Designing a minibinder against 4-hydroxy-4-methyl-2-oxoglutarate aldolase

The binder covers a patch of this aldolase where helices, loops and short stretches of strand meet. Charged side chains dominate the surface, interspersed with proline, threonine, glycine and histidine. The binder, 67 residues long, lays two helices across it and ends in an acidic tail.

Target sequence: MVKTADLCDDYADELTLCRMELKSFGGKKQFEGPISTVKVFEDNVLVKESLKTIPEGHVLVVDGGGSKNCALVGDLLGAIAEERKIAGIIVNGCVRDTAELATQNIGVLALGSNPFKSIKKGEGERDIPVNFGDAAFVPGHYVYADEDGVVVAEQKL

Starting binder: GLSFEEKLAKIAKEAIEFLETQIKIFLFEAYYEDKEGKKKTFEAYYQSFIDFVKFKLEDLLGEDDDD

Predicted complex (target, then binder):
């Protein structure tokens, strides 16, 4: 993957920075892919559905509303994503099982960790634009992530 | 609640709607990549549709959630 800093040098007018402070929990520090989205609040049923069903090579952007009250992704969902060759997961919310996530060949970015699990009502919506960090994550657009940050483009550059 | 047959019909409707969404996303990406002289294949989206159907059928049969 080309570094985000180099992409910004070459394509500044085509990139938007996600200004949310996100921490890396996965085994990959650098990842990229077409965007798939899901919007939830403290309920990971649609997150699991998404990780089991989105196209290979996609990055799942989970808008959890910024809640730090529970985890939306743990080691079992990370293992599913790894098996299905999902490029990464970006979570506006929390994760758990971070020791296990760190061993998995996927990118995982989140606000932090929380050992409590989510509720399981199945509420939320897939495949809509989601917004956080002053960036819009639109299904079919493209995201790049590395140690320097997360940038979004309307297309692969 | 719903009969088994009615649940299957609901899954079929959801699968069609899911496929329509994936086709729209694919066509947006394919149009753009074709302008750059690249071809985009539908294979990943086809597999995504198959995986969606499998997930909904497993859910119907009561398989457990993971974290």
């Amino acid at each position: 993957m080309v570094k985000t800093a180099d992409l910004c040098d070459d394509y500044a007018d085509e990139l938007t920075l996600c200004r949310m402070e996100l921490k890396s929990f996965g085994g990959k520090k650098q990842f990229e892919g077409p965007i798939s989205t899901v919007k939830v609040f403290e309920d990971n049923v649609l997150v699991k559905e998404s990780l089991k069903t989105i196209p290979e090579g996609h990055v799942l952007v989970v808008d959890g509303g910024g809640s730090k009250n529970c985890a939306l992704v743990g080691d079992l969902l990370g293992a599913i994503a790894e098996e299905r060759k999902i490029a990464g997961i970006i979570v506006n919310g929390c994760v758990r099982d971070t020791a296990e996530l760190a061993t998995q060949n996927i990118g995982v970015l989140a606000l932090g960790s929380n050992p409590f699990k989510s509720i399981k009502k199945g509420e939320g919506e897939r495949d809509i634009p989601v917004n956080f960090g002053d960036a819009a994550f639109v299904p079919g657009h493209y995201v790049y992530a590395d140690e320097d940050g997360v940038v979004v483009a309307e297309q692969k550059l | 609640g719903l009969s088994f047959e009615e649940k299957l019909a609901k899954i079929a409707k959801e699968a069609i709607e899911f496929l329509e969404t994936q086709i729209k996303i694919f066509l947006f990406e394919a149009y753009y990549e074709d302008k750059e002289g690249k071809k985009k294949t539908f294979e990943a989206y086809y597999q995504s549709f198959i995986d969606f159907v499998k997930f909904k059928l497993e859910d119907l049969l009561g398989e457990d959630d993971d974290d």

In the starting model, binder helix 1 runs past target R126, D127, P139 to H141, and Q155. Helix 2 lies along target E49 to H58 and reaches R84. All structures and changes in binding described here come from computer prediction, and none was measured in the lab. Each step edits the binder and is compared with the reference, the best design so far, which is initially the starting binder.

Step 1. What does E36A/D65L do, changing helix 2 and the tail? Result: Predicted binding is greatly reduced, and the edits are dropped. Neither acidic residue has a steady target contact in the reference, yet the variant cannot be placed reliably on the target. The contacts do not explain this loss.

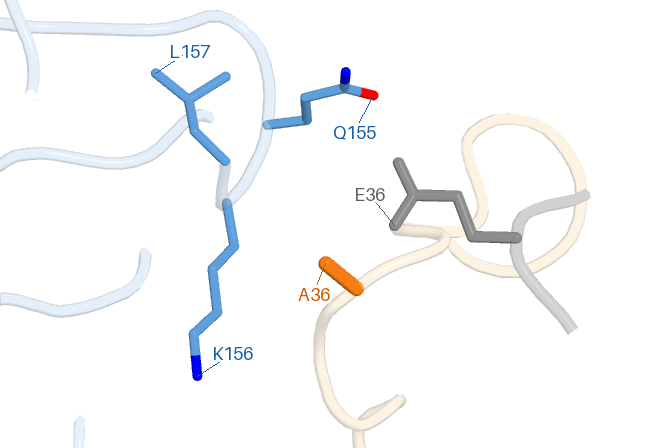
Binder edit E36A, overlaid on the reference pose near target Q155, K156 and L157, with the old side chain gray, the new one orange and target residues blue, as in all close-ups. Dashes in these pictures mark polar contacts in a single prediction; some don't hold up in repeat predictions, and the text doesn't count them.

Step 2. How does S48L, in helix 2, fare? Result: It is predicted to impair binding severely and is not kept. Binder S48 hydrogen-bonds to the backbone of target T53 and rests against P55. Leucine lacks the hydroxyl and needs more room, which may be why no dependable binding arrangement emerges.

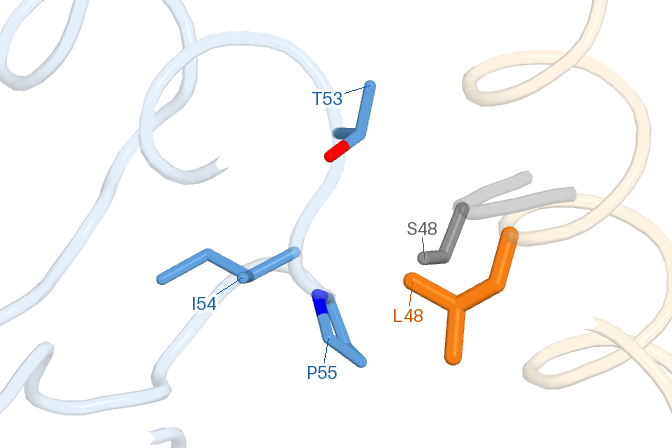
S48L overlaid on the reference pose, beside target T53, I54 and P55.

Step 3. What follows from Y32H/S48Q/K56H, spread over both helices? Result: The set is expected to hurt badly, so the reference stays. The edits disturb Y32 against target Q155, S48 at target T53 and P55, and the salt bridge from K56 to target E49. With the variant's placement uncertain, no single edit can be blamed.

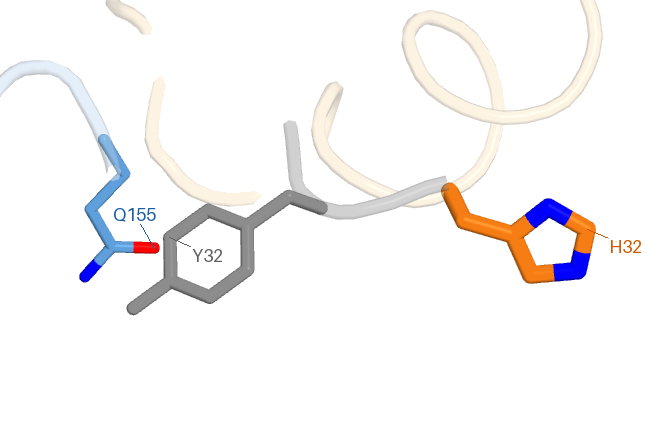
Y32H overlaid on the reference pose, beside target Q155.

Step 4. What about F55E/D66T, in helix 2 and the tail? Result: The pair is predicted to be very damaging and is discarded. Binder F55 lies against target E49, K52 and T53, while D66 has no lasting contact. Glutamate puts a negative charge near target E49, a plausible reason the model finds no convincing fit, though the tail edit may contribute.

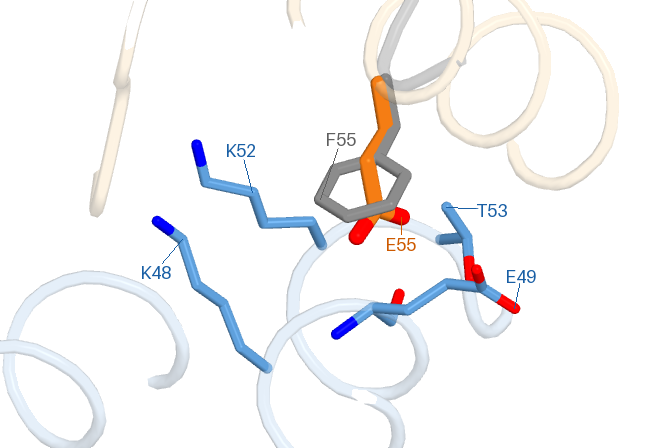
F55E overlaid on the reference pose, among target K48, E49, K52 and T53.

Step 5. How does the design respond to D51Y/F52H/D67F? Result: Predicted binding is sharply reduced, and nothing carries forward. In helix 2, D51 forms a salt bridge with target R84 and F52 covers target T53; D67 in the tail has no regular partner. Losing the charge pair or making position 52 more polar could each matter, but the variant's pose is too uncertain to say.

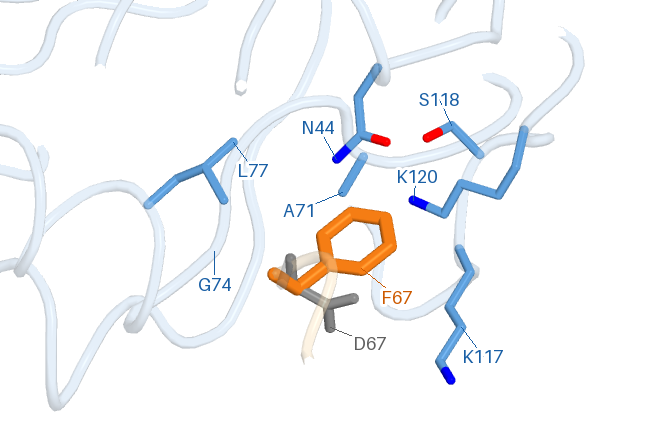
D67F, with target N44, L77, K117 and K120 among the residues drawn.

Step 6. What happens with S48D in helix 2? Result: This edit is expected to hurt greatly and is rejected. The complex is no longer modelled with confidence. Aspartate is fairly small, but it normally cannot donate a hydrogen bond as serine can, and its charge probably sits poorly against the backbone of target T53.

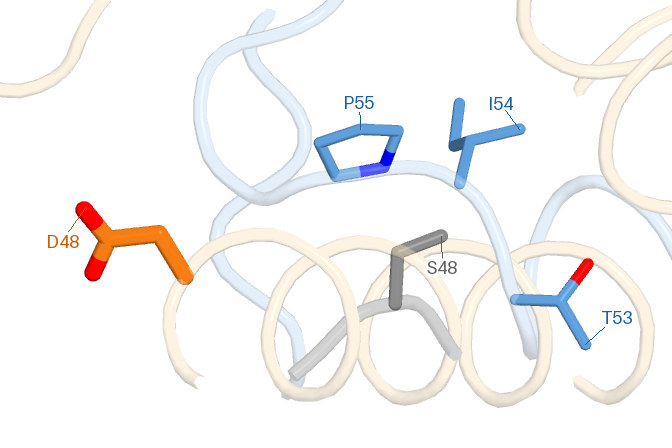
S48D overlaid on the reference pose, next to target T53, I54 and P55.

Step 7. And S48F, at the same position? Result: A large reduction in binding is predicted, leaving the reference in place. No reliable pose is found for the ring where serine meets target T53 and P55. Leucine, aspartate and phenylalanine differ in chemistry but are all larger than serine, which suggests that space is tight.

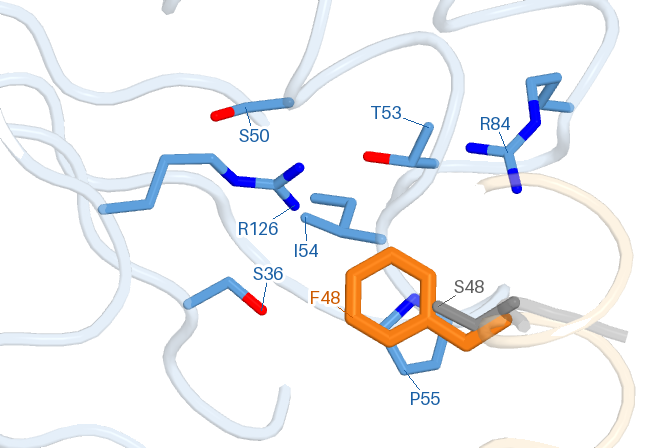
S48F overlaid on the reference pose, with target T53, P55, R84 and R126.

Step 8. What is the effect of F18Q in helix 1? Result: It is predicted to be highly damaging and is set aside. Binder F18 leans on target R126, and aromatic rings generally pair well with arginine's flat, charged end. Glutamine offers no ring, which may explain why the binder loses its well-defined position.

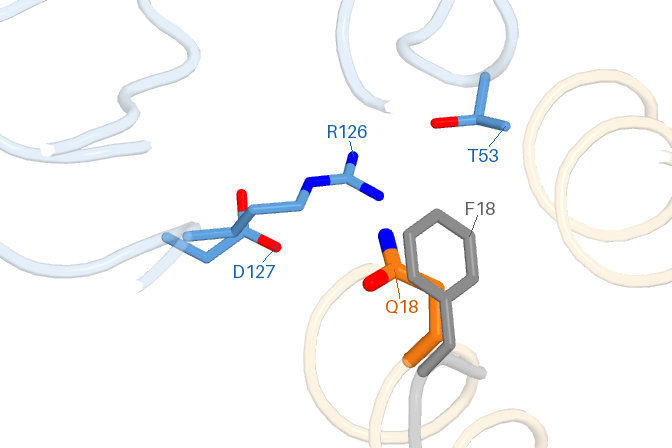
F18Q near target T53, R126 and D127.

Step 9. How does F55L, in helix 2, compare? Result: Predicted binding is essentially unchanged, so the reference keeps F55. Leucine touches target E49, K52 and T53, just as phenylalanine does. A nonpolar side chain seems enough to cover the carbon-rich parts of these residues, without any need for a ring.

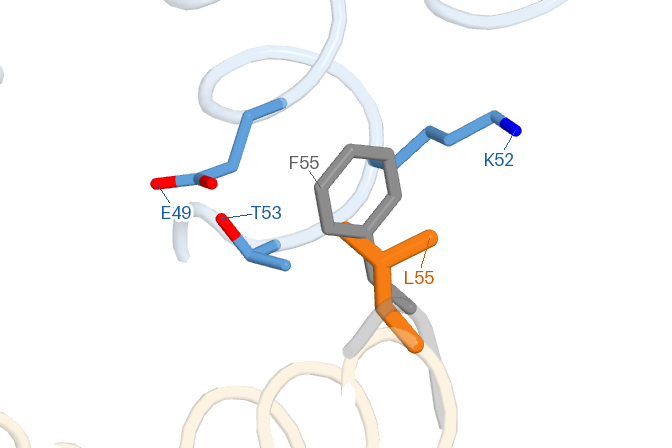
F55L against target E49, K52 and T53.

Step 10. What comes of Q22M/E36Q/K56I, across both helices? Result: Together they are predicted to impair binding strongly and are dropped. In the reference, Q22 only grazes target P55 and D127, E36 has no steady partner, and K56 pairs with target E49. The variant has no trustworthy pose. As in step 3, that salt bridge is removed alongside other edits, so its importance is only suggested.

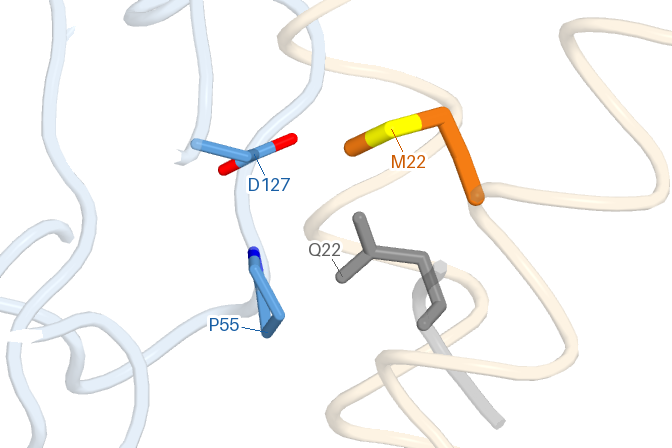
Q22M overlaid on the reference pose, near target P55 and D127.

Step 11. What does F52L do in helix 2? Result: Predicted binding is heavily reduced, and F52 stays. The ring sits against target T53, and with leucine the binder's placement becomes unreliable. The swap tolerated at position 55 does not transfer here, perhaps because this site needs phenylalanine's broad, flat shape.

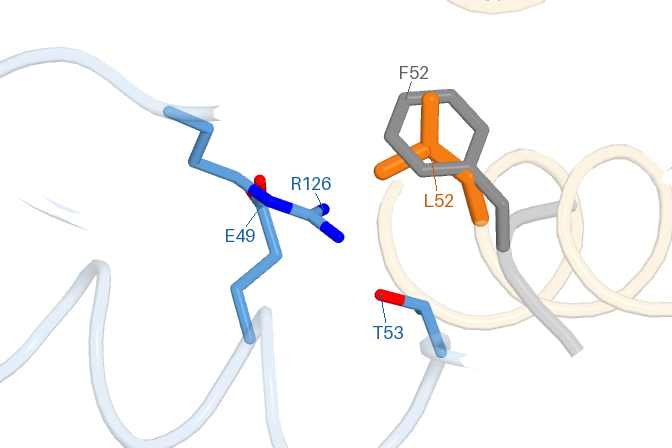
F52L with target E49, T53 and R126.

Step 12. How does F55V fare in helix 2? Result: It is predicted to be tolerated, with no real gain, and is not adopted. The shorter valine keeps target K52 and T53 but no longer reaches E49. Elsewhere, binder E36 gains a salt bridge with target K156. Position 55 appears forgiving about size.

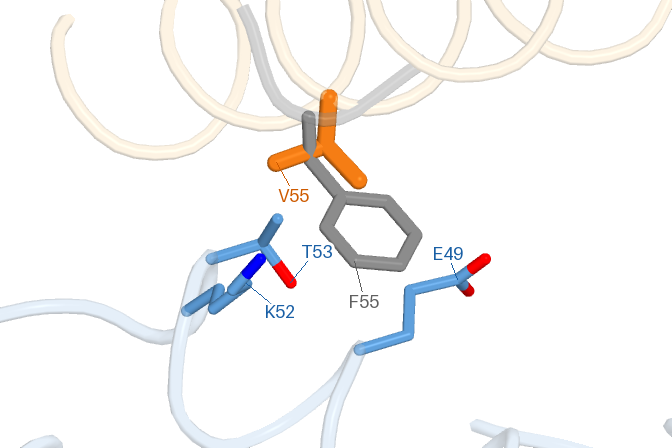
F55V alongside target E49, K52 and T53.

Step 13. What about F28Y/D66Q, in helix 1 and the tail? Result: Predicted binding is improved, and this design becomes the reference. Binder F28 lies against target H141. Tyrosine retains that contact, reaches G140, and hydrogen-bonds to H141 and the backbone of E154. Position 66 stays clear of the target, so the added hydroxyl is the likelier cause, although the edits are not tested apart.

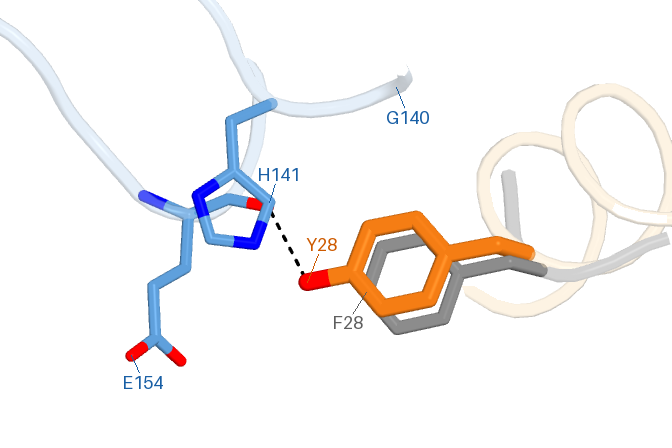
F28Y with target G140, H141 and E154.

Step 14. What follows from D64E in the tail? Result: Predicted binding is about the same, and the reference keeps D64. Neither side chain holds a contact with the target. Lengthening an acidic residue away from the interface preserves its charge and offers little else.

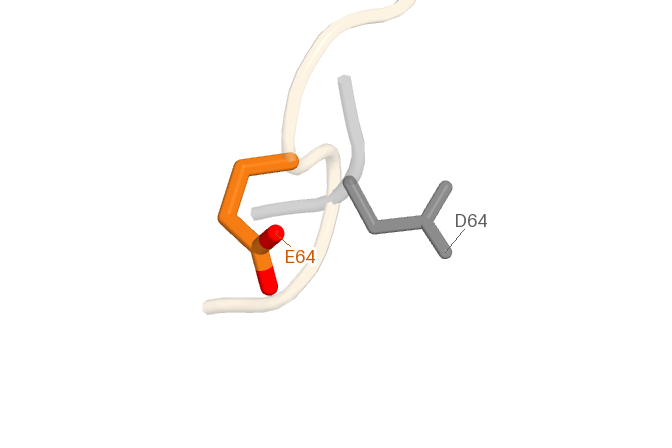
D64E, with no target residue close enough to be drawn.

Step 15. How does the design respond to F18Y in helix 1? Result: The edit is predicted to be advantageous and joins the reference. The ring still rests on target R126, and tyrosine adds hydrogen bonds to R126 and the backbone of T53. Binder E29 loses contact with target G140. As at position 28, keeping a ring while adding a hydroxyl appears to suit this polar surface.

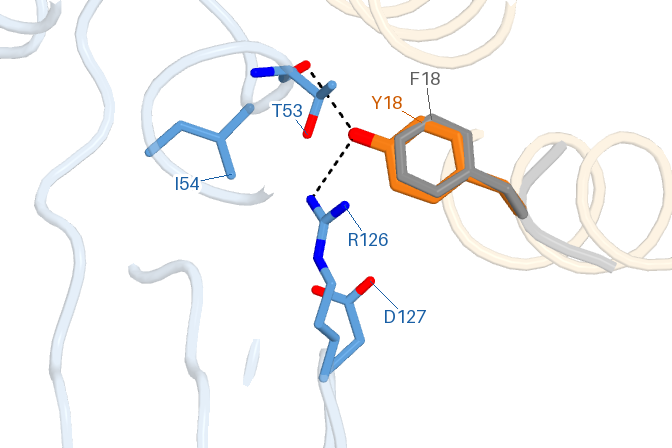
F18Y among target T53, I54, R126 and D127.

Step 16. What happens with A9E/E29M/Y32F, all in helix 1? Result: The set is predicted to improve binding greatly and becomes the new reference. Position 9 has no steady target contact before or after. M29 keeps glutamate's contact with target P34 and adds G140, while F32 sits against target Q155 as tyrosine did. Elsewhere, binder Q22 gains a hydrogen bond to target D127 and I25 settles against the same residue, though Y45 loses its hydrogen bond to target H58. Uncharged, flexible methionine plausibly suits proline and glycine better than glutamate does, but the credit belongs to the whole set.

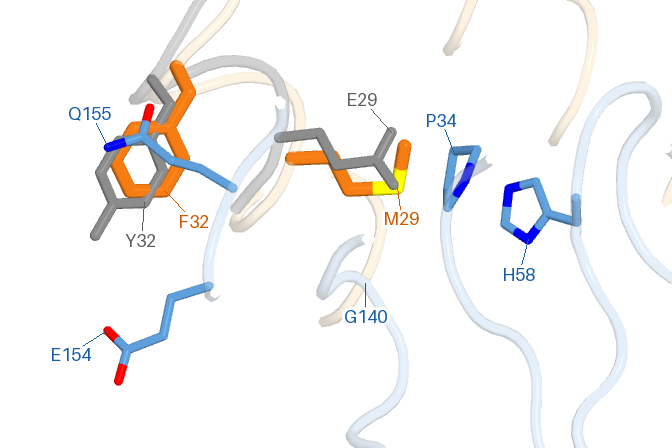
E29M and Y32F with target P34, H58, G140, E154 and Q155.

Step 17. What is the effect of A44R/S48G/F55Y, all in helix 2? Result: Predicted binding is roughly unchanged, and the edits are not kept. A44 only brushes target P55 and E56, whereas arginine forms a salt bridge with E56. G48 gives up serine's hydrogen bond and merely skims target T53 and R84. Y55 touches target E49 and K52 but loses T53, and the backbone of binder D65 gains a hydrogen bond to target K48. Gains and losses may cancel. Glycine's acceptance in this company fits a size limit at position 48.

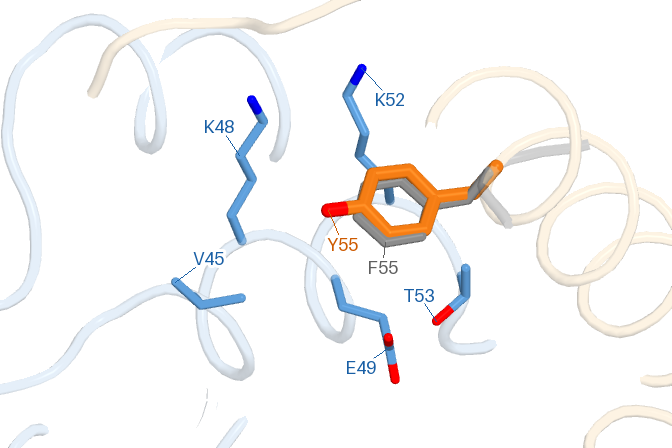
F55Y near target V45, K48, E49, K52 and T53.

Step 18. What comes of Y18G/E63K, in helix 1 and the tail? Result: The pair is expected to hurt binding and is discarded. Glycine loses both tyrosine's hydrogen bond to the backbone of target T53 and its contact with R126. Position 63 has no steady partner either way. The missing ring is the probable cause, in line with step 8.

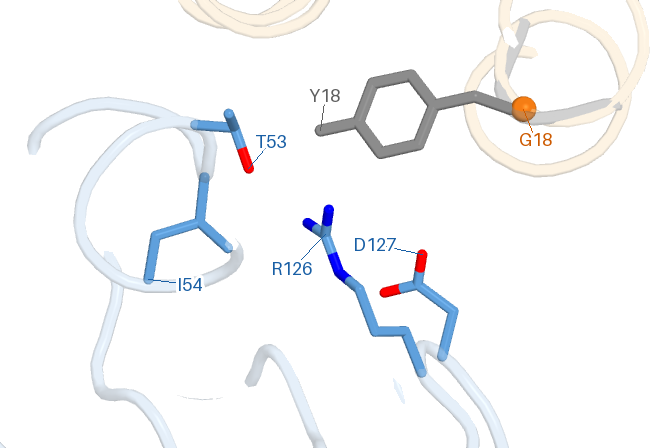
Y18G with target T53, I54, R126 and D127.

Step 19. How does M29F/Y45A fare, with an edit in each helix? Result: Predicted binding is greatly reduced, so the reference stands. F29 keeps target P34 but trades G140 for Y142. Alanine scarcely reaches target P55, whereas Y45 covers both P55 and H58. Binder Q22 and I25 also lose their contacts with target D127. A bulkier residue on one helix and a gap on the other may shift the whole binder, but their effects cannot be separated.

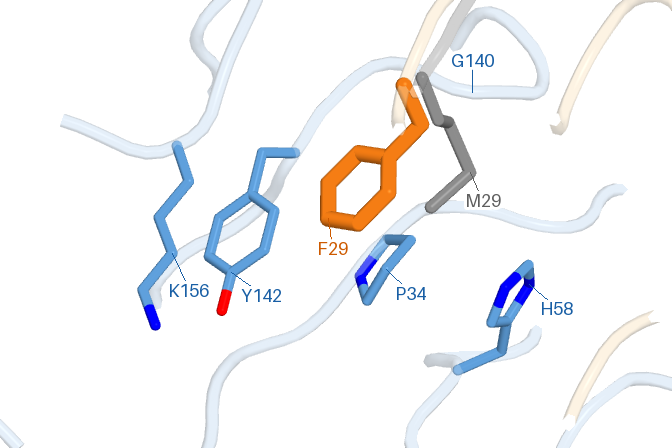
M29F near target P34, H58, G140, Y142 and K156.

The best design overall is the one from step 16, carrying A9E/F18Y/F28Y/E29M/Y32F/D66Q. Its interface is modelled with confidence, and its predicted binding is much improved over the start.

Final binder: GLSFEEKLEKIAKEAIEYLETQIKIFLYMAYFEDKEGKKKTFEAYYQSFIDFVKFKLEDLLGEDDQD

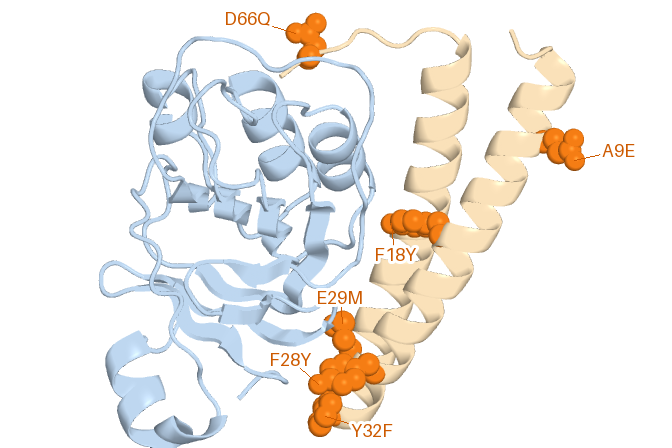
The whole final complex, with the target pale blue, the binder pale orange and side chains that differ from the start shown as orange spheres.

What does this target want from a binder? On helix 1, the predictions favor tyrosine at position 18, resting on target R126 and hydrogen-bonding to the T53 backbone. They also favor tyrosine at 28, lying on target G140 and H141 and bonding to the E154 backbone. Binder T21, Q22 and I25 gather around target D127, with I25 also on P139. M29 against target P34 and G140 and F32 against Q155 are favored as part of a set.

On helix 2, the predictions favor a small residue at 48, with serine bonding to the target T53 backbone, and phenylalanine at 52 over T53. Position 55 accepts nonpolar side chains of several sizes. Binder Y45 on target P55 and H58, and the salt bridges from D51 to target R84 and K56 to target E49, look worth keeping, though they are only ever edited in combination.

The predictions argue against anything larger than serine at 48, removing the ring at 18 or 52 and, less certainly, a negative charge at 55. They also counsel care away from the interface, since E36A/D65L greatly reduces predicted binding without removing any steady contact.